Mutations in a nanobody modelled against a Cyclobacteriaceae four helix bundle protein

The surface covered by the binder was a largely helical patch on a four helix bundle protein from Cyclobacteriaceae. It joined a segment near the N terminus of the target to a helix near the C terminus, and presented a mixture of aliphatic, aromatic, polar and charged side chains.

The target sequence, possibly one domain of the protein, was: MEKHDSFEDLVCWQKAYELKTDIKRIVLDKLPKPERFELYSQIQSASRSATANIAEGWGRFHYLDSRKFYYNSRGSLAEIIDHLIEARDCGYISLEEFDCLKSQTLSAIRVLNGYIKYVKKKADSGEKGY

The starting binder was a nanobody (VHH) of 113 residues: DVQLQASGGGSVQAGGSLRLSCVASQNISDFVSEGWYRQVPGSQRERVALIDDDGTEYAGSVEGRFTISRDNAKNSIYLQMNNLKPEDSAVYYCRALYVRTYWGQGTQVTVSS

The two are predicted to dock like this:
């Protein structure tokens, strides 16, 4: 086995990353120019924050220090749903695209919640970091 | 940290049945999903069946013949394989999706004509 330990091995990061990639392809590349510094910027920021906060939490080494970053990631995932509602309401994405991306985002939140529980269990057992 | 122990493989004639078992070292209710994969030498490992809180999913080549299930009380995931065909011969691996992806050691299934 030649894999190196990295936040890239975390299922919660993988799901957030897939979502970020799908949002770029399905939503961001379709937004009209007037949205470049409005909805485009907001969705891009939230999707990048979702993956970056997981990576930063992982990089902190101590489970107790890392949890705030995982909560921030979850907040960013929730913001994505709010922005997707706006994209749907403006007609930038179809109802089918919206439903699919919302479902994917909720799934990413569930996976991240599982990881937060895992981190809490490790902290409670006295284990300091990954 | 999560250990998966697969068993139940063996040799069977075409048309027969086998039941694979995979026992986890901790509560499987914590897993995001579980699945069975198979691999023949020289090929990539392929998905056979998945199970999560939303339901089950099967490869088209096994649909209607294979059934994935789980028993939370026994921390076990099962694959019931009916009407086996020679092309089902492979090493079967269980997989758990949790904080990371975890794999069992694999169990050989051999189906003779």
């Amino acid at each position: 086995m030649e894999k190196h330990d990295s936040f890239e091995d975390l299922v919660c990061w993988q799901k957030a990353y897939e979502l970020k990639t799908d949002i770029k392809r399905i939503v961001l590349d379709k937004l009209p120019k007037p949205e470049r510094f409005e909805l485009y910027s907001q969705i891009q920021s939230a999707s990048r924050s979702a993956t970056a906060n997981i990576a930063e939490g992982w990089g902190r080494f101590h489970y107790l220090d890392s949890r705030k970053f995982y909560y921030n990631s979850r907040g960013s995932l929730a913001e994505i749903i709010d922005h997707l509602i706006e994209a749907r309401d403006c007609g930038y994405i179809s109802l089918e695209e919206f439903d699919c991306l919302k479902s994917q985002t909720l799934s990413a939140i569930r996976v991240l919640n599982g990881y937060i529980k895992y981190v809490k269990k490790k902290a409670d057992s006295g284990e300091k970091g990954y | 940290d999560v250990q998966l122990q697969a068993s139940g493989g063996g040799s069977v004639q075409a048309g027969g049945s086998l039941r694979l078992s995979c026992v986890a070292s901790q509560n499987i209710s914590d897993f995001v999903s579980e699945g069975w994969y198979r691999q023949v030498p020289g090929s990539q490992r392929e998905r056979v069946a998945l199970i999560d809180d939303d339901g089950t999913e099967y490869a088209g080549s096994v649909e209607g013949r294979f059934t994935i299930s789980r028993d939370n009380a026994k921390n076990s995931i099962y694959l019931q394989m009916n009407n086996l065909k020679p092309e089902d011969s492979a090493v079967y691996y269980c997989r758990a999706l949790y904080v990371r992806t975890y794999w069992g050691q694999g169990t050989q299934v051999t189906v003779s004509s």

All structures and outcomes were computational, with each verdict drawn from a predicted interface and none from an assay. Residues were numbered sequentially along each chain, without an antibody numbering scheme. Each mutant was made from, and compared with, the best design so far, termed the incumbent.

Mutation of Val32 to Gln, in the binder's CDR1, underperformed the starting design in silico. Neither version could be placed reliably on the target, so no particular contact could account for the cost of exchanging a small nonpolar side chain for a longer amide. Val32 was kept.

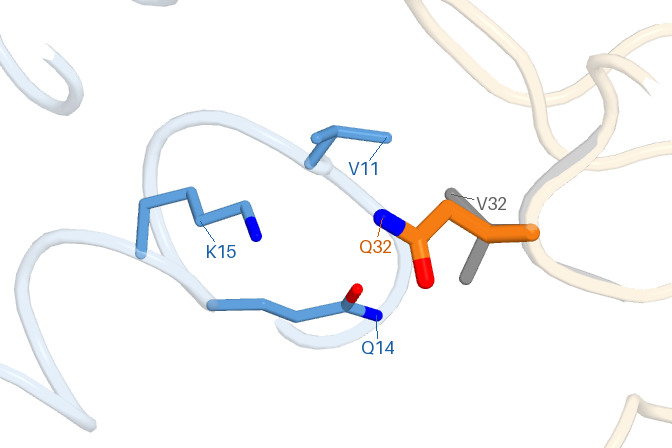
Val32 to Gln near target Val11, Gln14 and Lys15, with the old binder laid onto the new pose; close-ups show the old side chain in gray, the new one in orange and target residues in blue. Here and below, any dashes link polar atoms that lie close in one sampled model; a bond that most other predictions lack is treated as absent in the text.

A double mutant in CDR3, Leu97 to Gly with Tyr98 to Asn, came out behind in the prediction and was discarded. Both mutations removed bulk and nonpolar surface, but the binding mode was uncertain before and after, and their effects could not be separated.

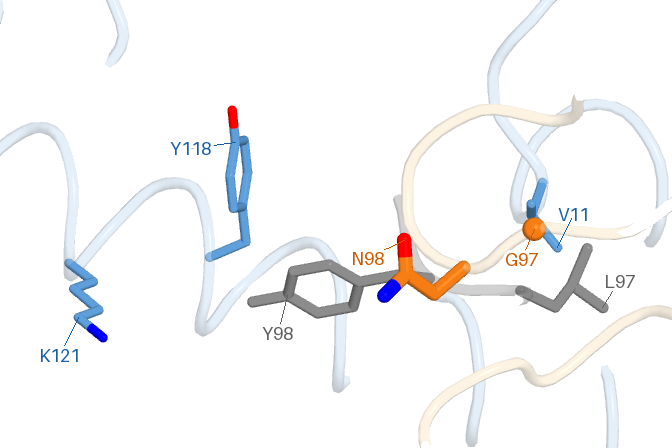
Leu97 to Gly and Tyr98 to Asn, with target Val11, Tyr118 and Lys121.

The single mutant Tyr98 to Leu was predicted to bind more weakly than the starting design. Leucine preserved hydrophobic character while giving up the ring and its hydroxyl. Either might have mattered, although there was no dependable pose in which to check, and the tyrosine stayed.

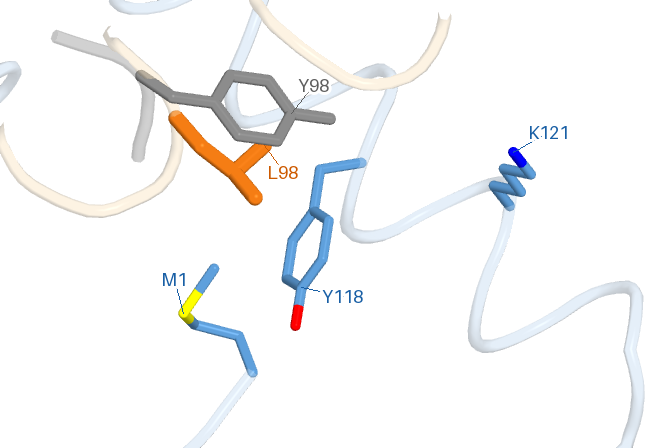
Tyr98 to Leu, with target Met1, Tyr118 and Lys121.

With Arg100 to Gly, also in CDR3, the modelled interface deteriorated. The nanobody still lacked a well-defined position on the target. Simply removing the long, positively charged side chain was evidently no remedy, and the starting design remained the incumbent.

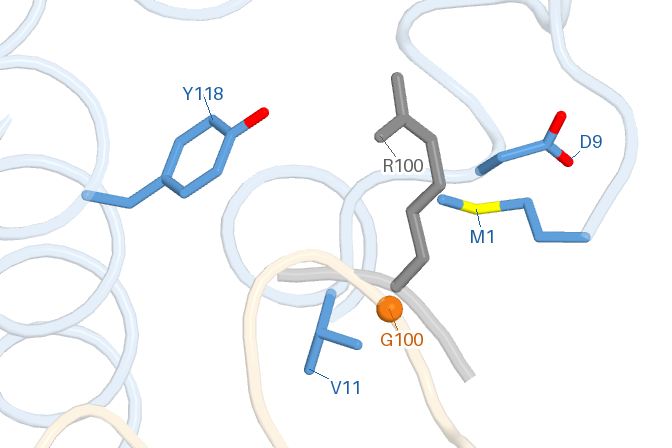
Arg100 to Gly, with target Met1, Asp9, Val11 and Tyr118.

The Arg100 to Ile mutant outperformed the starting design in silico by a wide margin and became the incumbent. Whereas the arginine version had no reliable placement, Ile100 rested against target His4, Asp9 and Leu10. Since glycine had not helped, the gain probably came from adding a branched, nonpolar side chain that could settle against this N-terminal segment, beyond any effect of losing the charge.

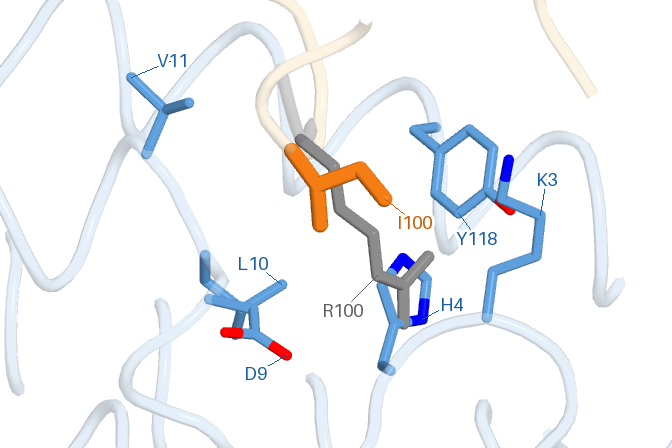
Arg100 to Ile, with target residues including His4, Asp9 and Leu10.

Mutating the neighbouring binder residue, Val99 to Pro, made the modelled interface deteriorate sharply. In the incumbent, Val99 formed a main-chain hydrogen bond with the backbone of target Val11 and lay against target Tyr115 and Tyr118. The proline mutant lost its defined pose and was dropped. Proline has no amide hydrogen and restricts backbone geometry, either of which could have disrupted the pairing.

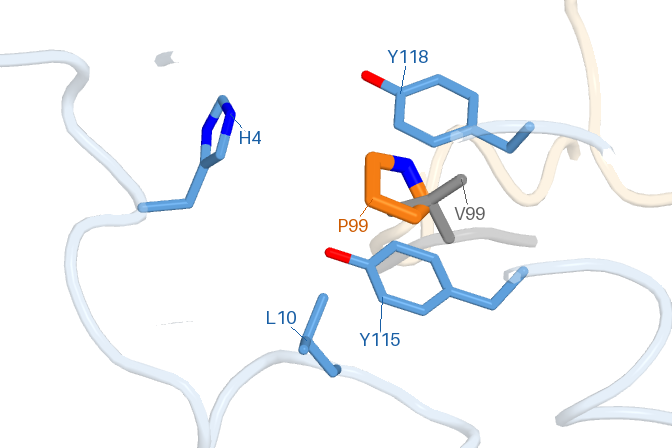
Val99 to Pro, with target His4, Leu10, Tyr115 and Tyr118.

Ile100 to Ala came out far behind in the prediction. The isoleucine had contacted target His4, Asp9 and Leu10, whereas the alanine mutant could not be positioned with confidence. A lone methyl group seemed too small for this site, consistent with the glycine result, and Ile100 was retained.

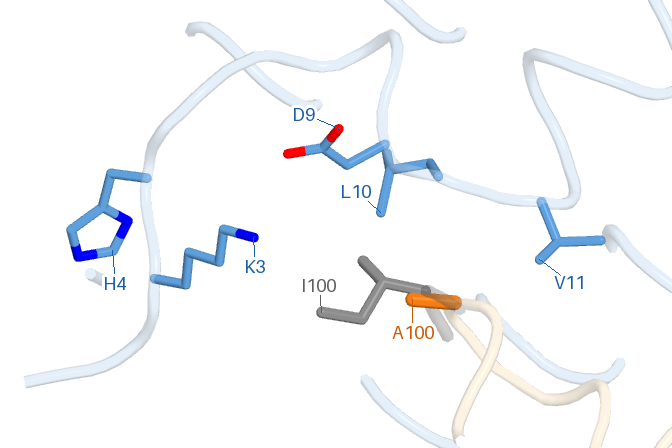
Ile100 to Ala, with target Lys3, His4, Asp9, Leu10 and Val11.

At the end of CDR3, Tyr102 to Pro gave a mutant predicted to bind much more weakly. Tyr102 had made no persistent contact with the target, yet its replacement left the whole pose uncertain. The effect was therefore likely indirect, perhaps a distortion of the loop that presented binder residues 99 and 100. The incumbent stood.

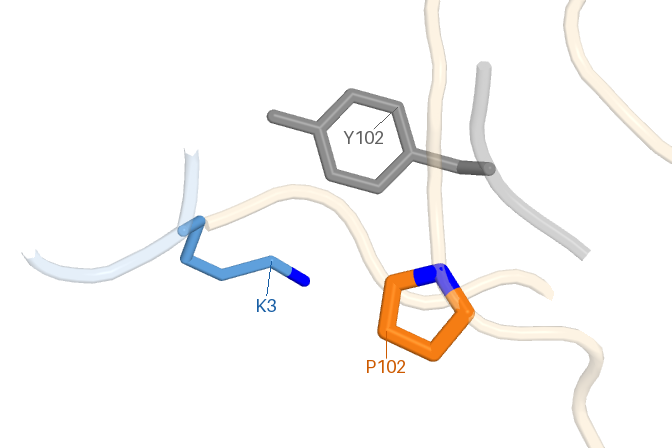
Tyr102 to Pro near target Lys3, with the mutant laid onto the earlier design's pose.

The Tyr98 to Phe mutant underperformed in silico and was set aside. Both rings only grazed target Val11 and Tyr118, so the contacts did not explain the difference. Because the two side chains differ only by a hydroxyl, that group may have contributed, possibly by suiting a partly exposed position or steadying the loop.

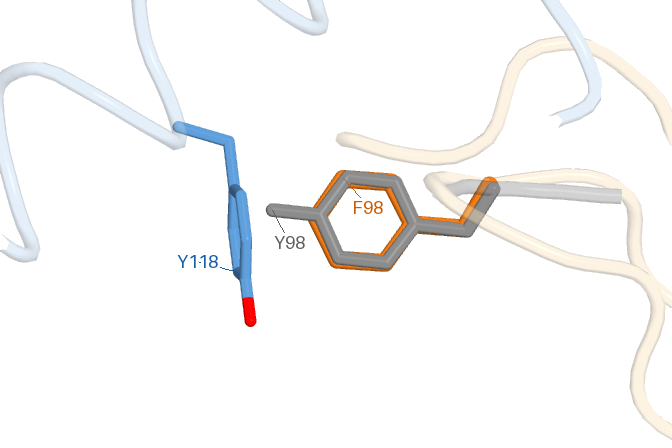
Tyr98 to Phe, with target Tyr118.

In CDR2, Asp53 to Tyr improved the modelled interface and was carried forward. The aspartate had no lasting partner on the target, while the tyrosine lay against target Arg110 on the C-terminal helix. An aromatic ring offers a broad surface to an arginine side chain, and its greater reach plausibly let CDR2 add to the contacts made by CDR3.

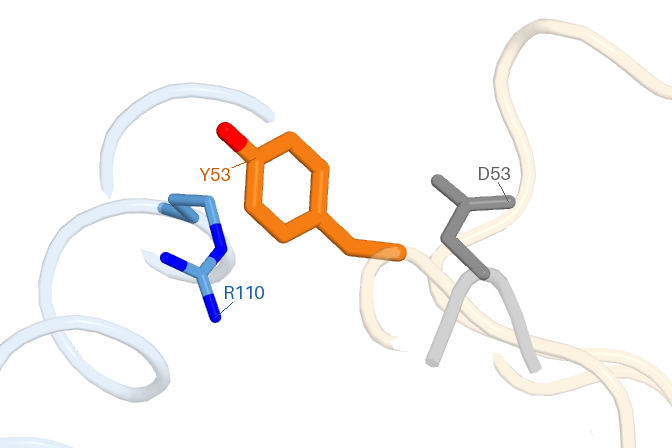
Asp53 to Tyr, with target Arg110.

The CDR3 mutant Leu97 to Glu was predicted to bind more tightly and replaced the incumbent. Leucine had leaned on target Val11. Glutamate kept that contact and added a salt bridge to target Lys15. Its methylene groups apparently supplied enough nonpolar surface for the valine, while its carboxylate met a positive charge that leucine could not use.

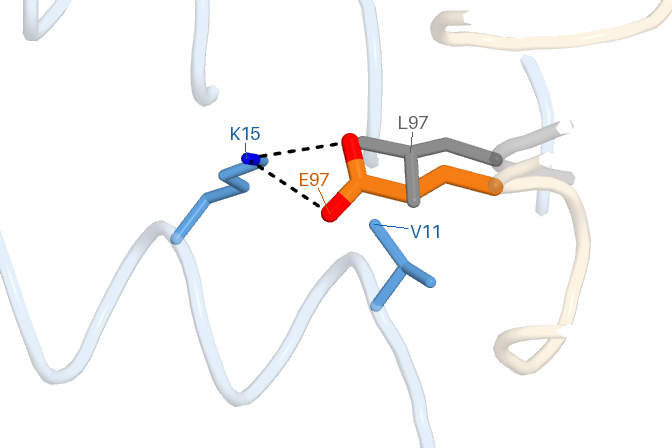
Leu97 to Glu, with target Val11 and Lys15.

Val99 to Ile left the prediction essentially unchanged. Like valine, isoleucine made the backbone hydrogen bond with target Val11 and sat against target Tyr115 and Tyr118. The site seemed to accommodate an extra carbon on a β-branched side chain without rewarding it, and Val99 stayed in the incumbent.

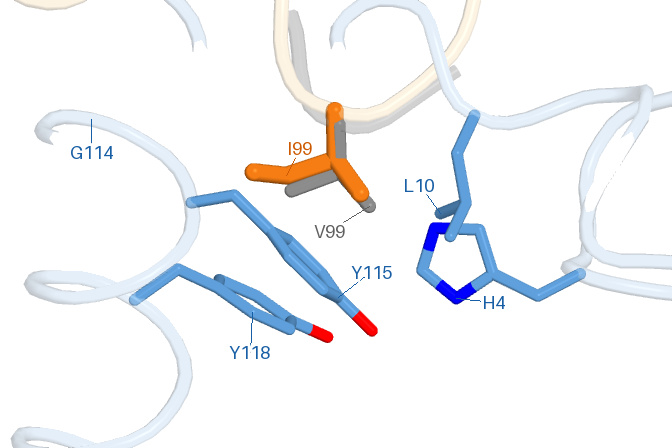
Val99 to Ile, with target His4, Leu10, Gly114, Tyr115 and Tyr118.

At the same position, Val99 to Glu came out behind in the prediction and was not adopted. Glutamate preserved the backbone bond and the contacts with both target tyrosines, while also touching target His4 and hydrogen bonding to His4 and Tyr118. The added contacts thus gave no net benefit. One reading was that they failed to repay the cost of partly burying a charge beside aromatic rings.

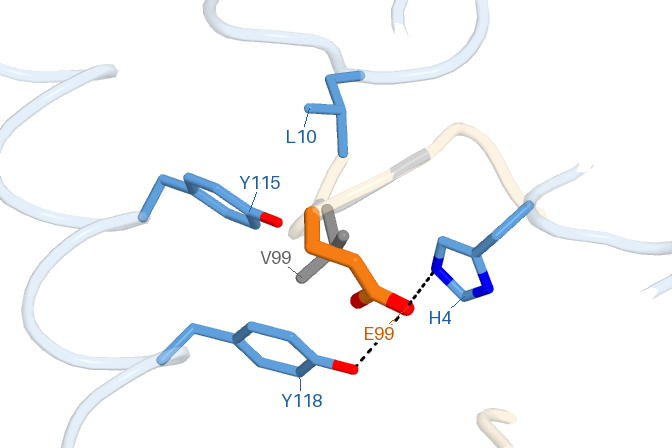
Val99 to Glu, with target His4, Leu10, Tyr115 and Tyr118.

Together, Ser29 to Asp in CDR1 and Asp54 to Arg in CDR2 outperformed the incumbent in silico, and both were carried forward. Position 29 had no stable target contact in either form. Asp54 had brushed target Arg110, whereas Arg54 held no consistent contact. The clearer change was at binder Tyr53, which left Arg110 for target Ser103, Gln104 and Ser107. This reseating along the helix may have produced the gain, but neither mutation was tested alone, so neither could be credited.

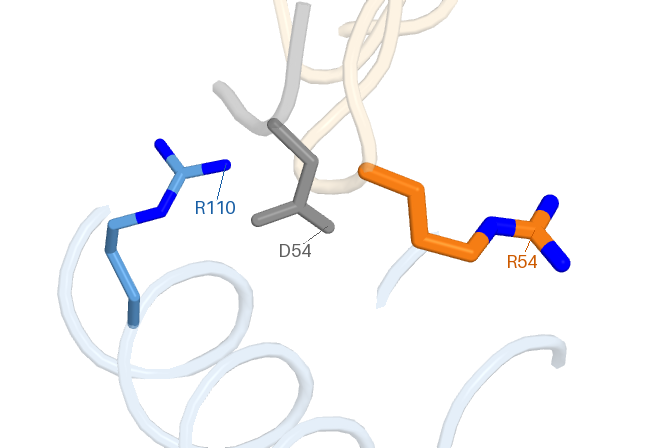
Asp54 to Arg, with target Arg110.

When the mutation Val99 to Ser was introduced, the modelled interface deteriorated severely, and valine was kept. Serine retained the backbone bond to target Val11 and still touched target Tyr115 and Tyr118, so the identity of the partners did not explain the loss. A small polar side chain presumably covered the rings less effectively than valine or isoleucine, without the additional interactions that glutamate had made.

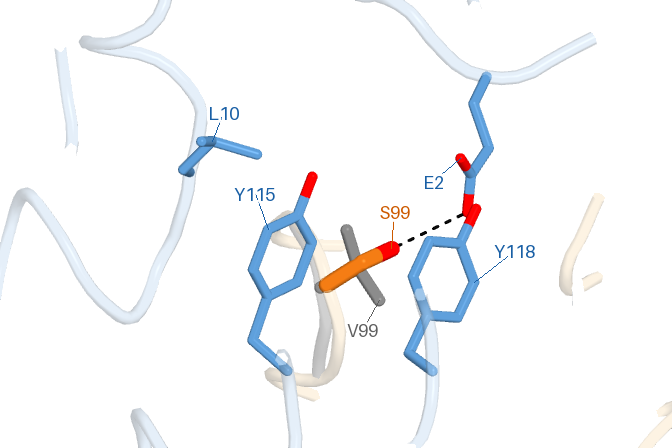
Val99 to Ser, with target Glu2, Leu10, Tyr115 and Tyr118.

Ile100 to Val came out about level with the incumbent in the prediction. In this background Ile100 rested on target Asp9, and valine did the same. Set against the alanine and glycine results, this suggested that a branched side chain of three carbons was sufficient. With no clear advantage to the mutant, Ile100 remained.

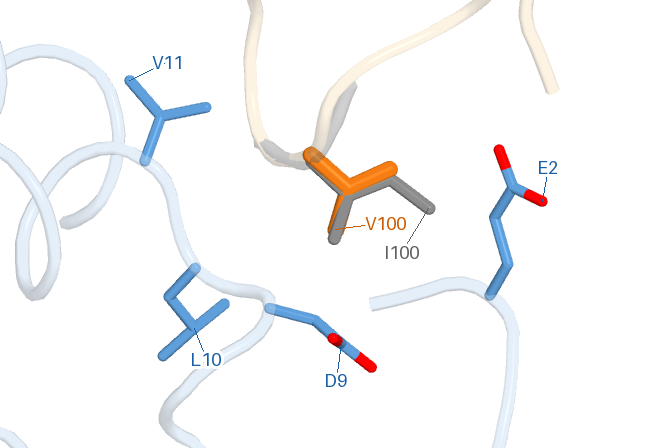
Ile100 to Val, with target Glu2, Asp9, Leu10 and Val11.

In CDR1, Asp30 to Asn made no appreciable difference in silico. The aspartate had only a glancing contact with target Lys117, and the neutral amide had none that persisted. This pairing of opposite charges therefore appeared to contribute little, and the incumbent was unchanged.

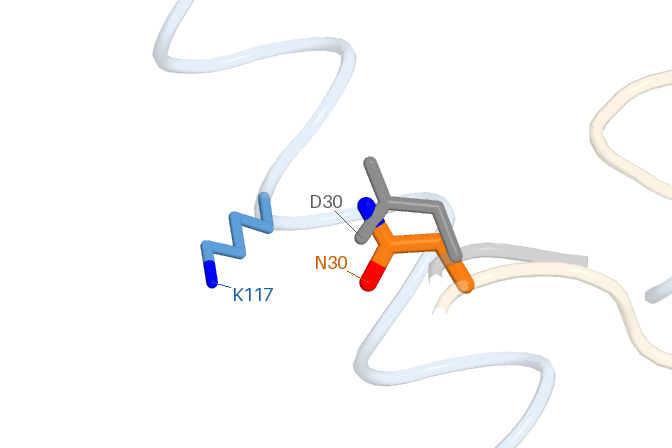
Asp30 to Asn, with target Lys117.

The CDR3 mutant Thr101 to Asp was predicted to bind far more weakly and was rejected. Threonine had lightly touched target Asp9, Val11 and Gln14, of which aspartate reached only Val11. Elsewhere, binder Val32 lost its contact with target Val11, and binder Tyr53 gave up target Ser103 and Gln104 for Arg110. A new salt bridge between binder Asp30 and target Lys117 did not compensate. Repulsion between the introduced carboxylate and target Asp9 may have shifted the nanobody as a whole.

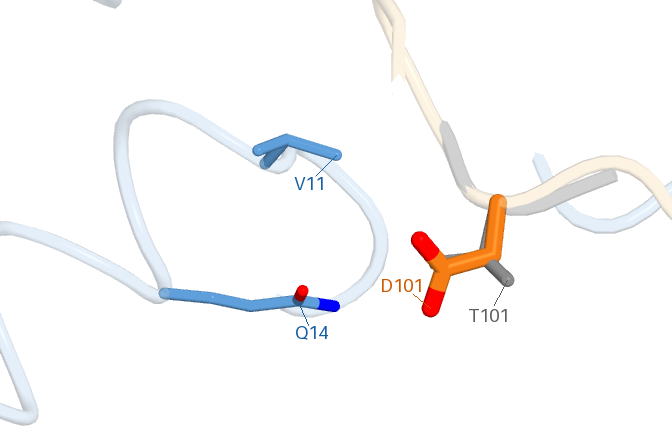
Thr101 to Asp, with target Val11 and Gln14.

The best design overall combined Ser29 to Asp, Asp53 to Tyr, Asp54 to Arg, Leu97 to Glu and Arg100 to Ile. It came out far ahead of the starting nanobody in the prediction, and its interface was modelled with confidence.

Its sequence was: DVQLQASGGGSVQAGGSLRLSCVASQNIDDFVSEGWYRQVPGSQRERVALIDYRGTEYAGSVEGRFTISRDNAKNSIYLQMNNLKPEDSAVYYCRAEYVITYWGQGTQVTVSS

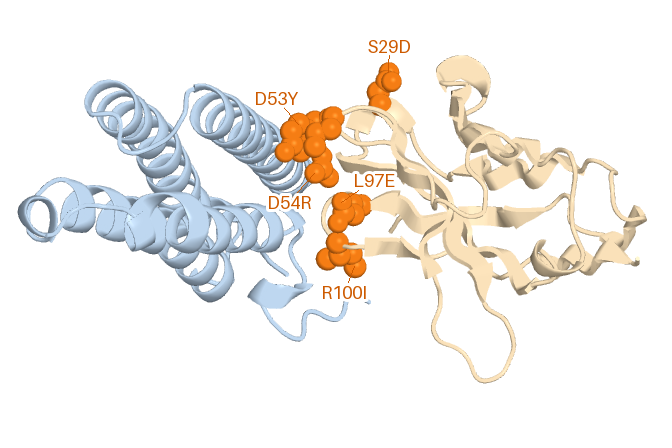
The whole final complex, with the target in pale blue, the binder in pale orange and the side chains that differ from the start as orange spheres.

Against this target, the predictions favored an interface centred on CDR3, with branched, nonpolar side chains at binder positions 99 and 100. Valine or isoleucine served at 99, pairing with the backbone of target Val11 and covering target Tyr115 and Tyr118, and either served at 100 against target Asp9. Glutamate was preferred to leucine at 97, where it reached both Val11 and Lys15 of the target. At 98, beside target Tyr118, tyrosine fared better than every replacement tried.

Outside CDR3, the predictions favored valine over glutamine at binder position 32, which in the final model lay against target Val11 and Val111. They also favored tyrosine at 53, against target Ser103, Gln104 and Ser107. Binder Asp29 and Arg54 were supported only as a pair, and the charge at 30 seemed dispensable. The features to avoid in the binder, as judged by the predictions, were proline at 99 or 102, serine or glutamate at 99, arginine or a very small residue at 100, and aspartate at 101 near the target's own Asp9.